A binder for this site has to cover an exposed tryptophan while satisfying the polar and charged groups around it. The target is a helix-turn-helix transcriptional regulator from Actinomycetes, and its surface here mixes that aromatic ring with alanine, proline, histidine, glutamine and arginine. Burying carbon is generally favorable, but a polar group that loses its water needs a new partner.

The target's sequence is: MGDLERRRLREAGELRVLAHPLRIRIVQVLHELGSATATEVAEKVDESPANCSWHLRQLAKHGFVEETGERKGRQRPWRPVNAFLEWGRPDEAGDVAAAGDELNSALLEHEVGGLRSWLAWRRTDPPEWQDAADFTQCVTWMTADELAEANAEIQRVLMRYQGRTADPGGRPEGVRRVRMFAWAVPAAPTTRAERTTRAERTTRAERTTRAERTTRAESP

The starting design is a 94-residue minibinder with three helices: MSPDEYRAAARELLAEFQQDFKEMIETGKEAAEEFKDDPKNHRANKRFVKQSKELRASLKKIQKFFRENPDDLPELRRMLRRWLRKFDKVTGGQ

Predicted complex (target, then binder):
């Protein structure tokens, strides 16, 4: 619904095209600039125009970018194909699952790099942007259903302003490009926590059964 | 994966890379002509073309090895891993 369509990536090839570190940076540069020639991209990512042009063509084969109809000198600029990309369902298996893991790893490295950069320069921003930005961590205890609900809320927040990507004229004054990256995943199981929980369940069940037998045996 | 499945996958991968090199070299030559009046980009584009040709030549050596030694899959894997690291350097993957 709206201007940003959802696109599920179902094939290993699609996922692997995006899993390339330089291609991730190229797509980000196109989103930052709106559109750009291979030369403009090359300057932003510090690579040759030939290398960037080849990567843009690979991205275009899978529908992630497209040439614009305008010419800028002897080149046509490229633009991203706007879509909300989805992948990594639990029922995926084999090569598709492996490719999704590769993409997840590449995106994680890209986003961690961005966060690390922001930590280094954040104090040079205007005060209102310093106050609005946040780096927050929380560890808590949840059921799987509670985690699913939390992730649904997070996704709603991430999507709230996505219509502005396709509508520059509808943007309020004072906007700035903001990166949002969020994850809510189970912590790795701890052997102590797992053992304690299993022991408590077993011991409680055994105690209850013994108490019932003892009470019945004492009742003549 | 069975040995026969691996051989089939390797043949497909090698063919895909050969097509990639055709495109990489063509793209690089187009860029070199387009930016001939920009010395920095012209040199960078020429380097990309040279490196792409060197990668293609080394890939042909791997293809020759595979044709002559279709059962030596451990060596094929080792050669492909070394080659892929070089490919990643040229294309900006690492």
């Amino acid at each position: 619904m709206g201007d940003l369509e959802r696109r599920r990536l179902r094939e290993a090839g699609e996922l692997r095209v995006l899993a390339h570190p330089l291609r991730i940076r190229i797509v980000q540069v196109l989103h930052e600039l709106g559109s750009a020639t291979a030369t403009e991209v090359a300057e932003k990512v510090d690579e040759s125009p030939a290398n960037c042009s080849w990567h843009l063509r690979q991205l275009a084969k899978h529908g992630f970018v497209e040439e614009t109809g305008e010419r800028k000198g002897r080149q046509r600029p490229w633009r991203p194909v706007n879509a909300f990309l989805e992948w990594g369902r639990p029922d995926e298996a084999g090569d598709v699952a492996a490719a999704g893991d590769e993409l997840n790893s590449a995106l994680l490295e890209h986003e961690v790099g961005g966060l690390r950069s922001w930590l280094a320069w954040r104090r040079t921003d205007p005060p209102e942007w310093q106050d609005a930005a946040d780096f927050t961590q929380c560890v808590t205890w949840m059921t799987a259903d509670e985690l699913a609900e939390a992730n649904a809320e997070i996704q709603r927040v991430l999507m709230r302003y996505q219509g502005r990507t396709a509508d520059p004229g509808g943007r309020p004054e004072g906007v700035r490009r903001v990166r949002m990256f969020a994850w809510a995943v189970p912590a790795a199981p701890t052997t102590r926590a797992e053992r304690t929980t299993r022991a408590e369940r077993t011991t409680r069940a055994e105690r209850t059964t013994r108490a019932e037998r003892t009470t019945r045996a004492e009742s003549p | 994966m069975s040995p026969d499945e691996y051989r089939a996958a390797a043949r497909e991968l090698l063919a895909e890379f050969q097509q990639d090199f055709k495109e990489m070299i063509e793209t690089g030559k187009e860029a070199a002509e387009e930016f001939k009046d920009d010395p920095k980009n012209h040199r960078a584009n020429k380097r990309f073309v040279k490196q792409s040709k060197e990668l293609r030549a080394s890939l042909k050596k791997i293809q020759k090895f595979f044709r002559e030694n279709p059962d030596d899959l451990p060596e094929l894997r080792r050669m492909l891993r070394r080659w892929l690291r070089k490919f990643d350097k040229v294309t900006g993957g690492q």

Every structure and outcome here is computed rather than measured, with the effect of each change judged from the predicted interface.

At the start, the binder's first helix lays Asp20, Met24 and Thr27 against the target's Trp54, while its Glu23 and Glu30 form salt bridges with the target's Lys61 and Arg57. The second helix covers the target from Ser48 to Asn51. On the third, Thr91 hydrogen-bonds to the target's His20, Asn51 and His55. Each mutant is made from the running best, which is initially this design.

The first mutant, Phe48Asp, is predicted to bind more weakly. On the binder's second helix, Phe48 rests against the target's Ala50 and Asn51. The aspartate meets the target's Ser48 instead, and the binder adopts a different pose. A short, charged side chain is probably a poor substitute for a broad ring over this patch, and Phe48 stays.

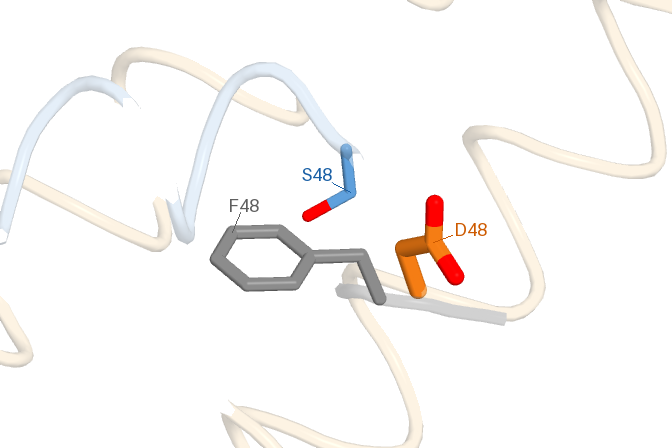
Phe48Asp beside the target's Ser48, with the old binder overlaid on the new pose, the old side chain in gray, the new one in orange and the target in blue. In every panel, a dashed line is a polar contact in that particular model; the text goes by what most predictions agree on, which may be fewer bonds.

With Asp20Ile, the design is predicted to bind far more weakly. Asp20 lies on the first helix against the target's Trp54, and with isoleucine there the binder has no reliable placement. A greasy side chain beside tryptophan looks reasonable on paper, but this position may need a polar group that can also face water. The aspartate is retained.

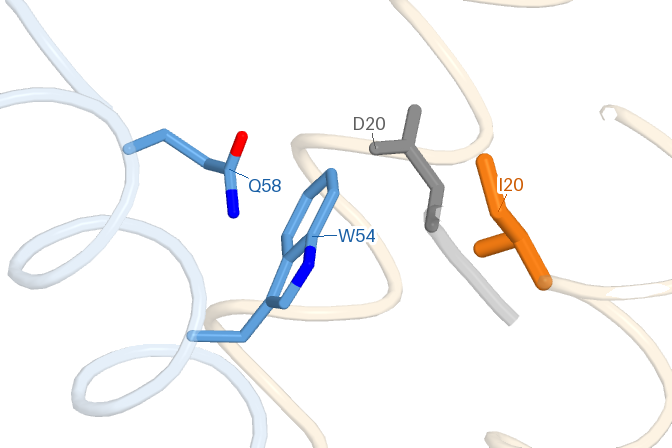
Asp20Ile, overlaid on the earlier pose, with the target's Trp54 and Gln58.

Val90Asp, on the third helix, is also predicted to bind much more weakly. The valine only grazes the target's Asn51, yet replacing it leaves the model unsure how the chains meet. So slight a contact does not explain the loss. Valine may instead support the end of its own helix, next to the binder's Thr91.

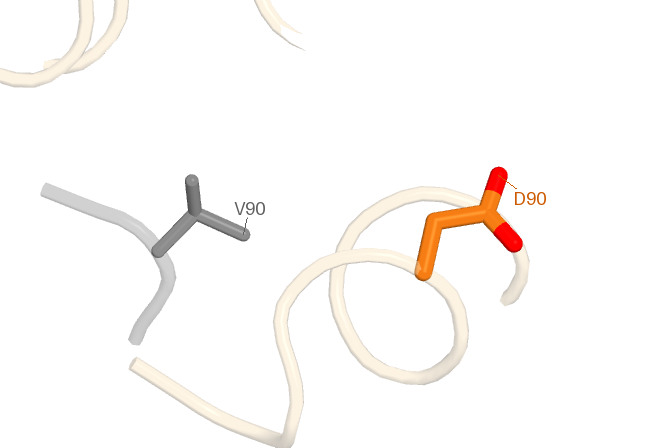
Val90Asp on the binder, with no target residue near enough to draw.

The next mutant combines Phe35Ile and Gly92Tyr, and it is predicted to bind more weakly. Phe35, on the first helix, sits against the target's Thr39, Pro49 and Gln75, whereas isoleucine only brushes Thr39 and Pro49. In the binder's closing loop, Gly92 lightly touches the target's His20, Pro21, Leu22, Glu47 and Asn51, and tyrosine settles on Pro21.

The pose shifts as well. The binder's Glu34 gains a hydrogen bond to the backbone of the target's Arg74, but its Glu23 loses the target's Gln58 and Lys61, and its Thr27 leaves the target's Trp54. Those losses plausibly outweigh the gain, though neither change can be blamed alone. Both are dropped.

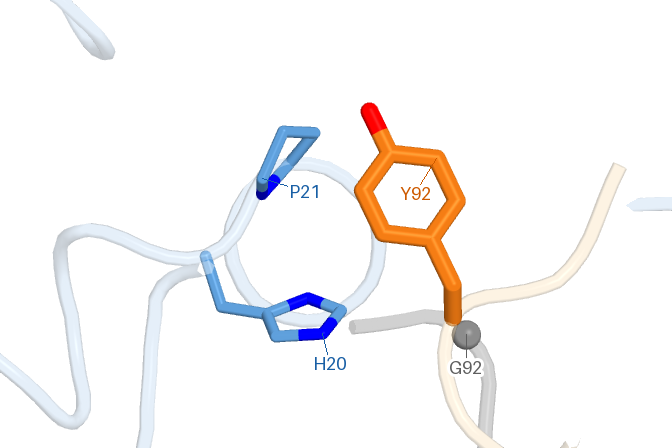
Gly92Tyr near the target's His20 and Pro21, with the old binder overlaid on the new pose.

Val90Tyr gives a mutant predicted to bind far more weakly. Valine's faint contact with the target's Asn51 again gives way to an uncertain complex. A small acid and a large aromatic both fare badly here, which suggests a need for something compact and nonpolar. The starting design remains the running best.

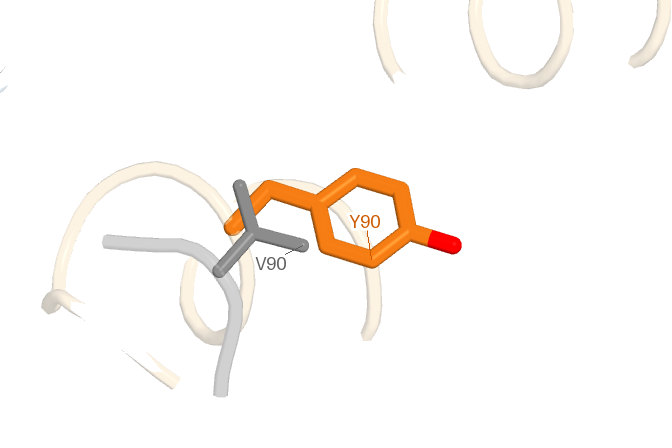
Val90Tyr in close-up, with no target residue within drawing range.

Together, Leu13Ile and Leu84Trp are predicted to make the design bind more tightly. These positions lie on the first and third helices, and neither holds a steady contact with the target before or after. The pose shifts, bringing the binder's Arg81 against the target's Thr215 and taking its Asp20 off the target's Trp54. The benefit may come indirectly, through how the binder's helices fit together, and this mutant cannot apportion it. Both changes enter the running best.

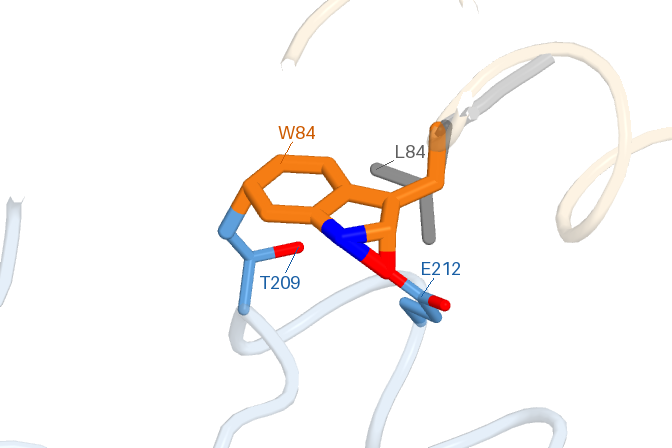
Leu84Trp with the target's Thr209 and Glu212, the old binder overlaid on the new pose.

On that background, Arg77Ser is predicted to bind far more weakly. In the running best, Arg77 on the third helix forms a salt bridge with Glu218, near the target's C terminus. Serine has neither the reach nor the charge for this, and no dependable pose emerges. Losing the charge pair is a likely cause, although serine is also less favorable in a helix. Arg77 stays.

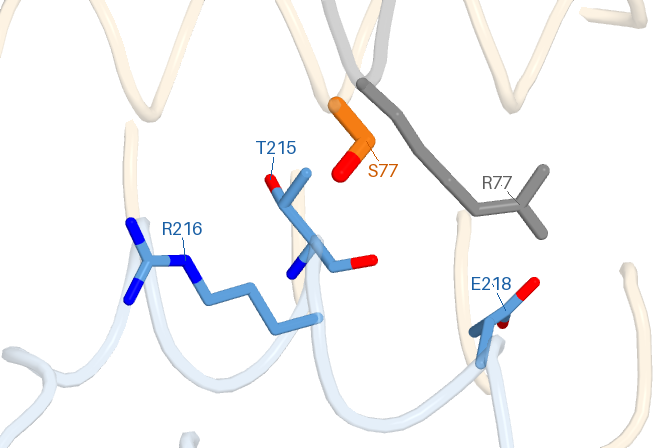
Arg77Ser, overlaid on the earlier pose, with the target's Thr215, Arg216 and Glu218.

The Phe48Val mutant is predicted to bind much more weakly than the running best. Without the ring that covers the target's Ala50 and Asn51, the binder cannot be placed with confidence. Valine is nonpolar too, so that property alone seems insufficient. It is probably too short to span the same surface.

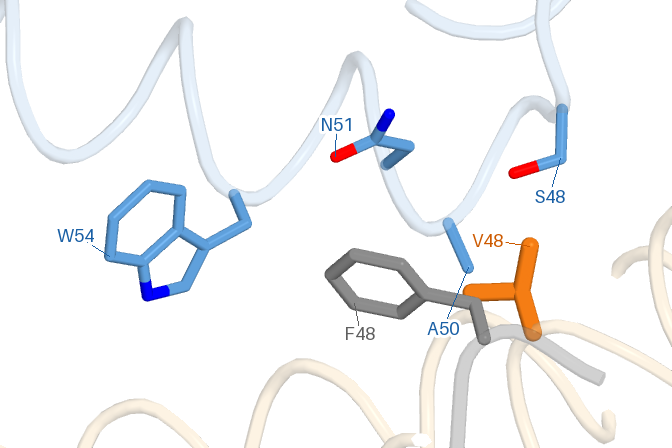
Phe48Val among the target's Ser48, Ala50, Asn51 and Trp54.

Ser2Lys leaves predicted binding about the same. Neither residue, in the loop at the binder's N terminus, keeps a steady hold on the target, so the added charge has no evident partner. The binder's Arg81 loses its contact with the target's Thr215 at no apparent cost. The change is not carried forward.

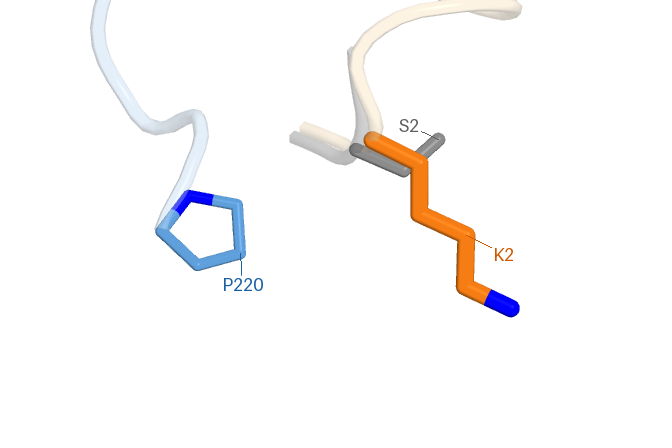
Ser2Lys with the target's Pro220.

Asn45Val is predicted to bind far more weakly. On the second helix, Asn45 lies against the target's Ala50 and hydrogen-bonds to its backbone, while the valine mutant finds no trustworthy pose. A bond to the backbone can fix a binder's position precisely, because the partner has little freedom to move. Valine's side chain cannot make one, which probably accounts for the loss. Asn45 is kept.

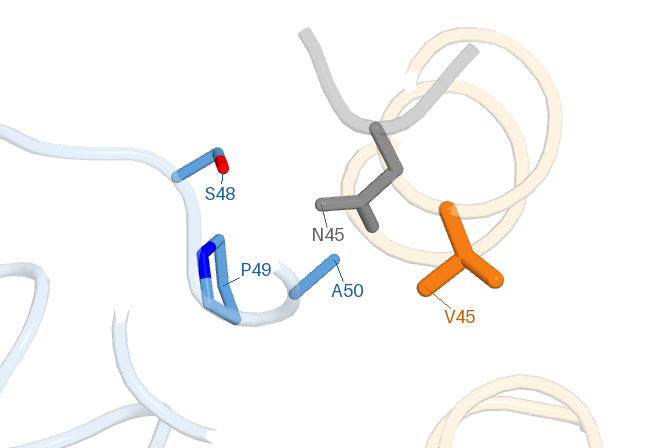
Asn45Val beside the target's Ser48, Pro49 and Ala50.

With Gly93Ala, the design is predicted to bind more tightly. Glycine in the closing loop only skims the target's His20 and Pro21, whereas alanine rests against both. Its methyl group offers a little nonpolar surface to their rings, and it may also restrain a flexible loop. The binder's Arg81 again parts from the target's Thr215, further suggesting that this contact is dispensable. Ala93 joins the running best.

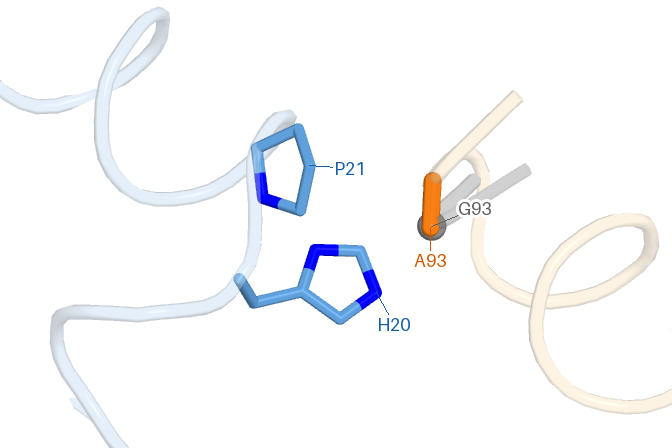
Gly93Ala next to the target's His20 and Pro21.

At the same position, Ala93His is predicted to bind far more weakly. Histidine still contacts the target's His20 and Pro21, but the pose shifts. The contacts alone do not explain the drop. One possibility is that the larger, more polar ring fits only by moving the binder from a better position. Alanine stays.

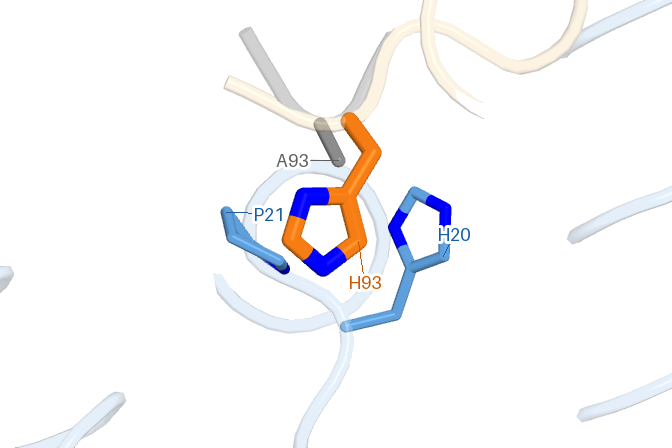
Ala93His with the target's His20 and Pro21.

Met24Gly yields a design predicted to bind much more weakly. Methionine on the first helix lies against the target's Trp54, which glycine scarcely reaches. In the shifted pose, the binder's Asp20 gains a backbone hydrogen bond to that tryptophan, and its Phe87 meets the target's His20. However, its Thr27 comes off the tryptophan and its Glu23 loses the hydrogen bond to the target's Gln58. Glycine probably both uncovers the ring and loosens the helix, and Met24 is retained.

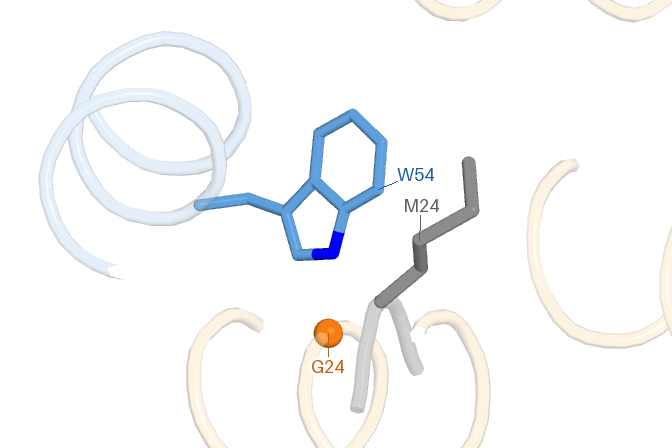
Met24Gly beside the target's Trp54.

Phe48Ile is predicted to bind far more weakly as well. Phenylalanine's contact with the target's Ala50 and Asn51 is replaced by a complex with no settled arrangement. Aspartate, valine and isoleucine have now all fallen short, which points to the reach and flat face of the ring. Valine and isoleucine also branch close to the backbone, which may be an added burden in a helix.

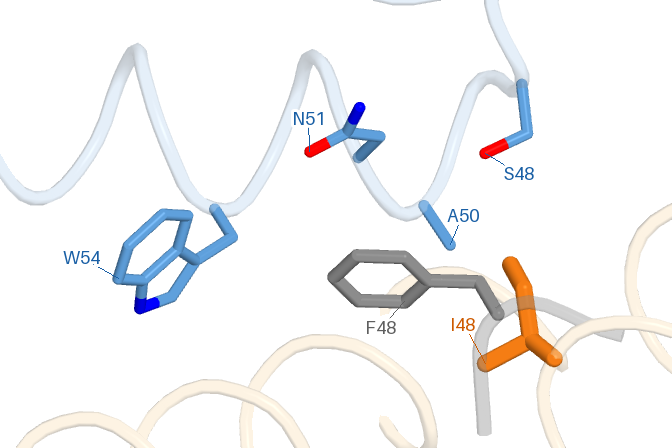
Phe48Ile, overlaid on the earlier pose, with the target's Ser48, Ala50, Asn51 and Trp54.

The Trp83Leu mutant is predicted to bind more tightly. Neither side chain at this third-helix position makes steady contact with the target, but the pose shifts and the binder's Asp20 returns to the target's Trp54. Leucine is smaller and well suited to helices, so it may let the bundle settle into a better shape for the site. That explanation is tentative. Leu83 is carried forward in the running best.

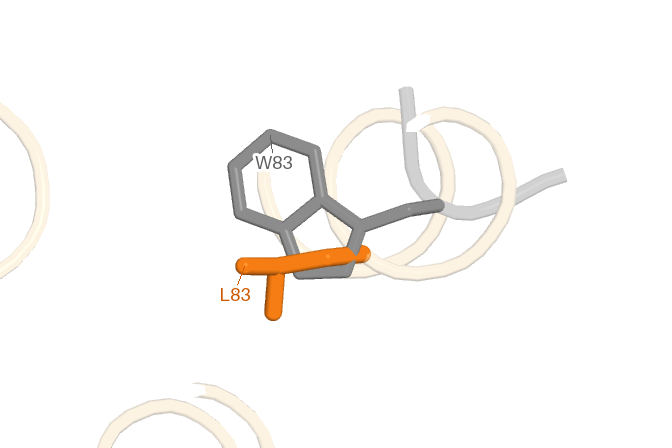
Trp83Leu on the binder, with no target residue close enough to show.

Reverting an earlier change with Ile13Leu makes little difference to predicted binding. In the current running best, Ile13 touches the target's Arg216, and leucine gives up that contact. It therefore seems to contribute little. This hints that Leu84Trp mattered more in the earlier pair, though the background has since changed. The running best keeps Ile13.

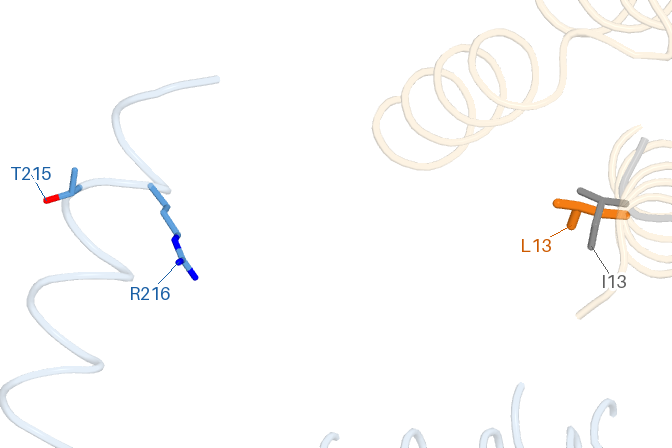
Ile13Leu near the target's Thr215 and Arg216.

A mutant carrying Trp84Asp and Gly92Ser is predicted to bind about as tightly as the running best. The binder's Trp84 by now lies against the target's Arg216, and aspartate has no lasting contact. Serine turns Gly92's light touches into hydrogen bonds with the target's Glu47 and Asn51. Meanwhile the pose shifts, the binder's Thr91 loses its hydrogen bonds to the target's His20 and Asn51, and its Ala93 leaves the target's Pro21. Gains and losses may cancel, or each change may be nearly neutral. Neither is adopted.

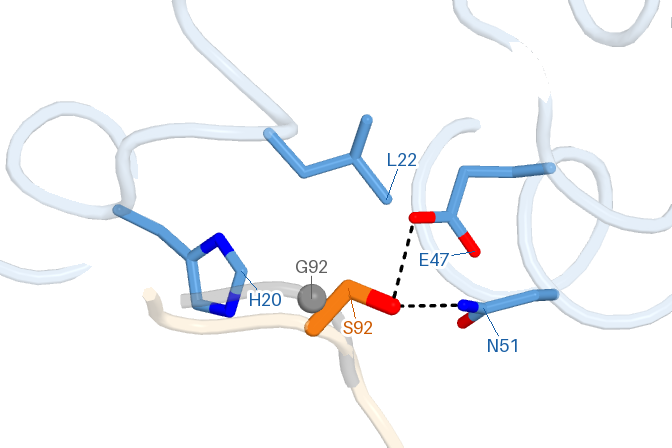
Gly92Ser among the target's His20, Leu22, Glu47 and Asn51.

Gly92Leu is predicted to bind far more weakly. Where glycine just brushes the target's His20, Leu22, Glu47 and Asn51, leucine presses against Leu22 and Glu47, and the binder's Ala93 loses the target's Pro21. Leucine may crowd a charged group without offering it a partner, or disturb the loop. Size alone is a doubtful explanation, since the earlier mutant with tyrosine here suffered less, albeit with another change present. Gly92 stays.

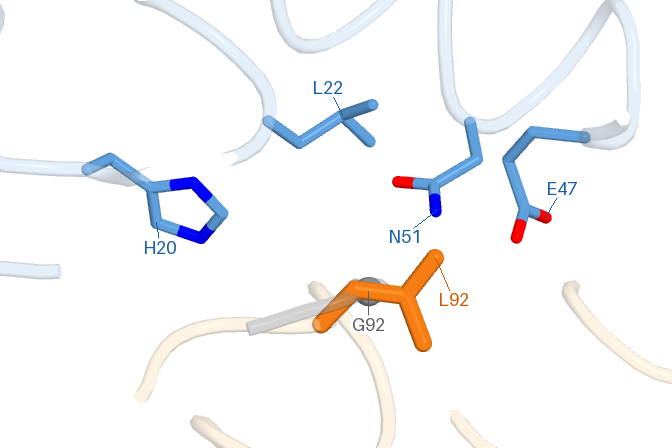
Gly92Leu with the target's His20, Leu22, Glu47 and Asn51.

The best design overall carries Leu13Ile, Trp83Leu, Leu84Trp and Gly93Ala. It is predicted to bind far more tightly than the start, and its interface is modelled with confidence.

Its sequence is: MSPDEYRAAAREILAEFQQDFKEMIETGKEAAEEFKDDPKNHRANKRFVKQSKELRASLKKIQKFFRENPDDLPELRRMLRRLWRKFDKVTGAQ

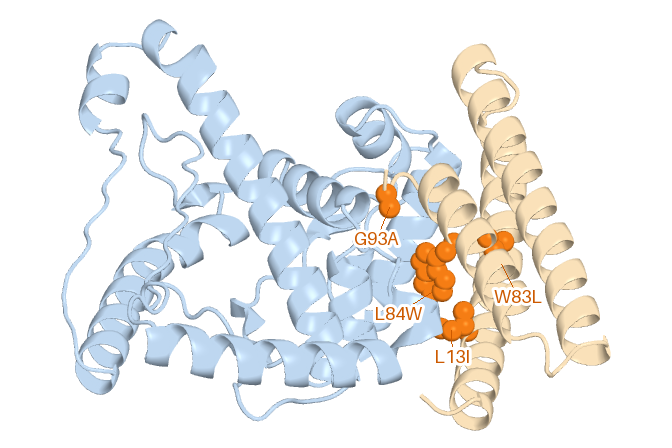
The whole final complex, with the target in pale blue, the binder in pale orange and the side chains that differ from the start as orange spheres.

The predictions favor a binder that covers the target's Trp54 and the neighboring stretch from Ser48 to Asn51. Around the tryptophan, the binder places Asp20, Met24, Thr27, Phe87 and Thr91, with a substantial nonpolar side chain favored at 24 and aspartate preferred to isoleucine at 20. Over the target's Ala50, the predictions call for an aromatic ring at binder position 48 and a side chain that can hydrogen-bond to the backbone at 45. The binder's Glu23, Glu30, Glu34 and Phe35 complete the rim, though none is tested alone.

Near the target's His20 and Pro21, the favored loop is small, with Thr91 supplying hydrogen bonds, glycine or perhaps serine at 92, and alanine at 93. Binder positions with little direct contact matter too, with valine preferred at 90 and leucine at 83. Arg77 is worth keeping, although Arg81 is the binder residue paired with the target's Glu218 in the final model. Several other contacts with the target's C-terminal region come and go at little apparent cost.

The predictions argue against removing the ring at binder position 48, stripping the side chain from 24, or putting branched nonpolar residues at 20 and 45. They also disfavor serine at 77, aspartate or tyrosine at 90, leucine at 92 and histidine at 93.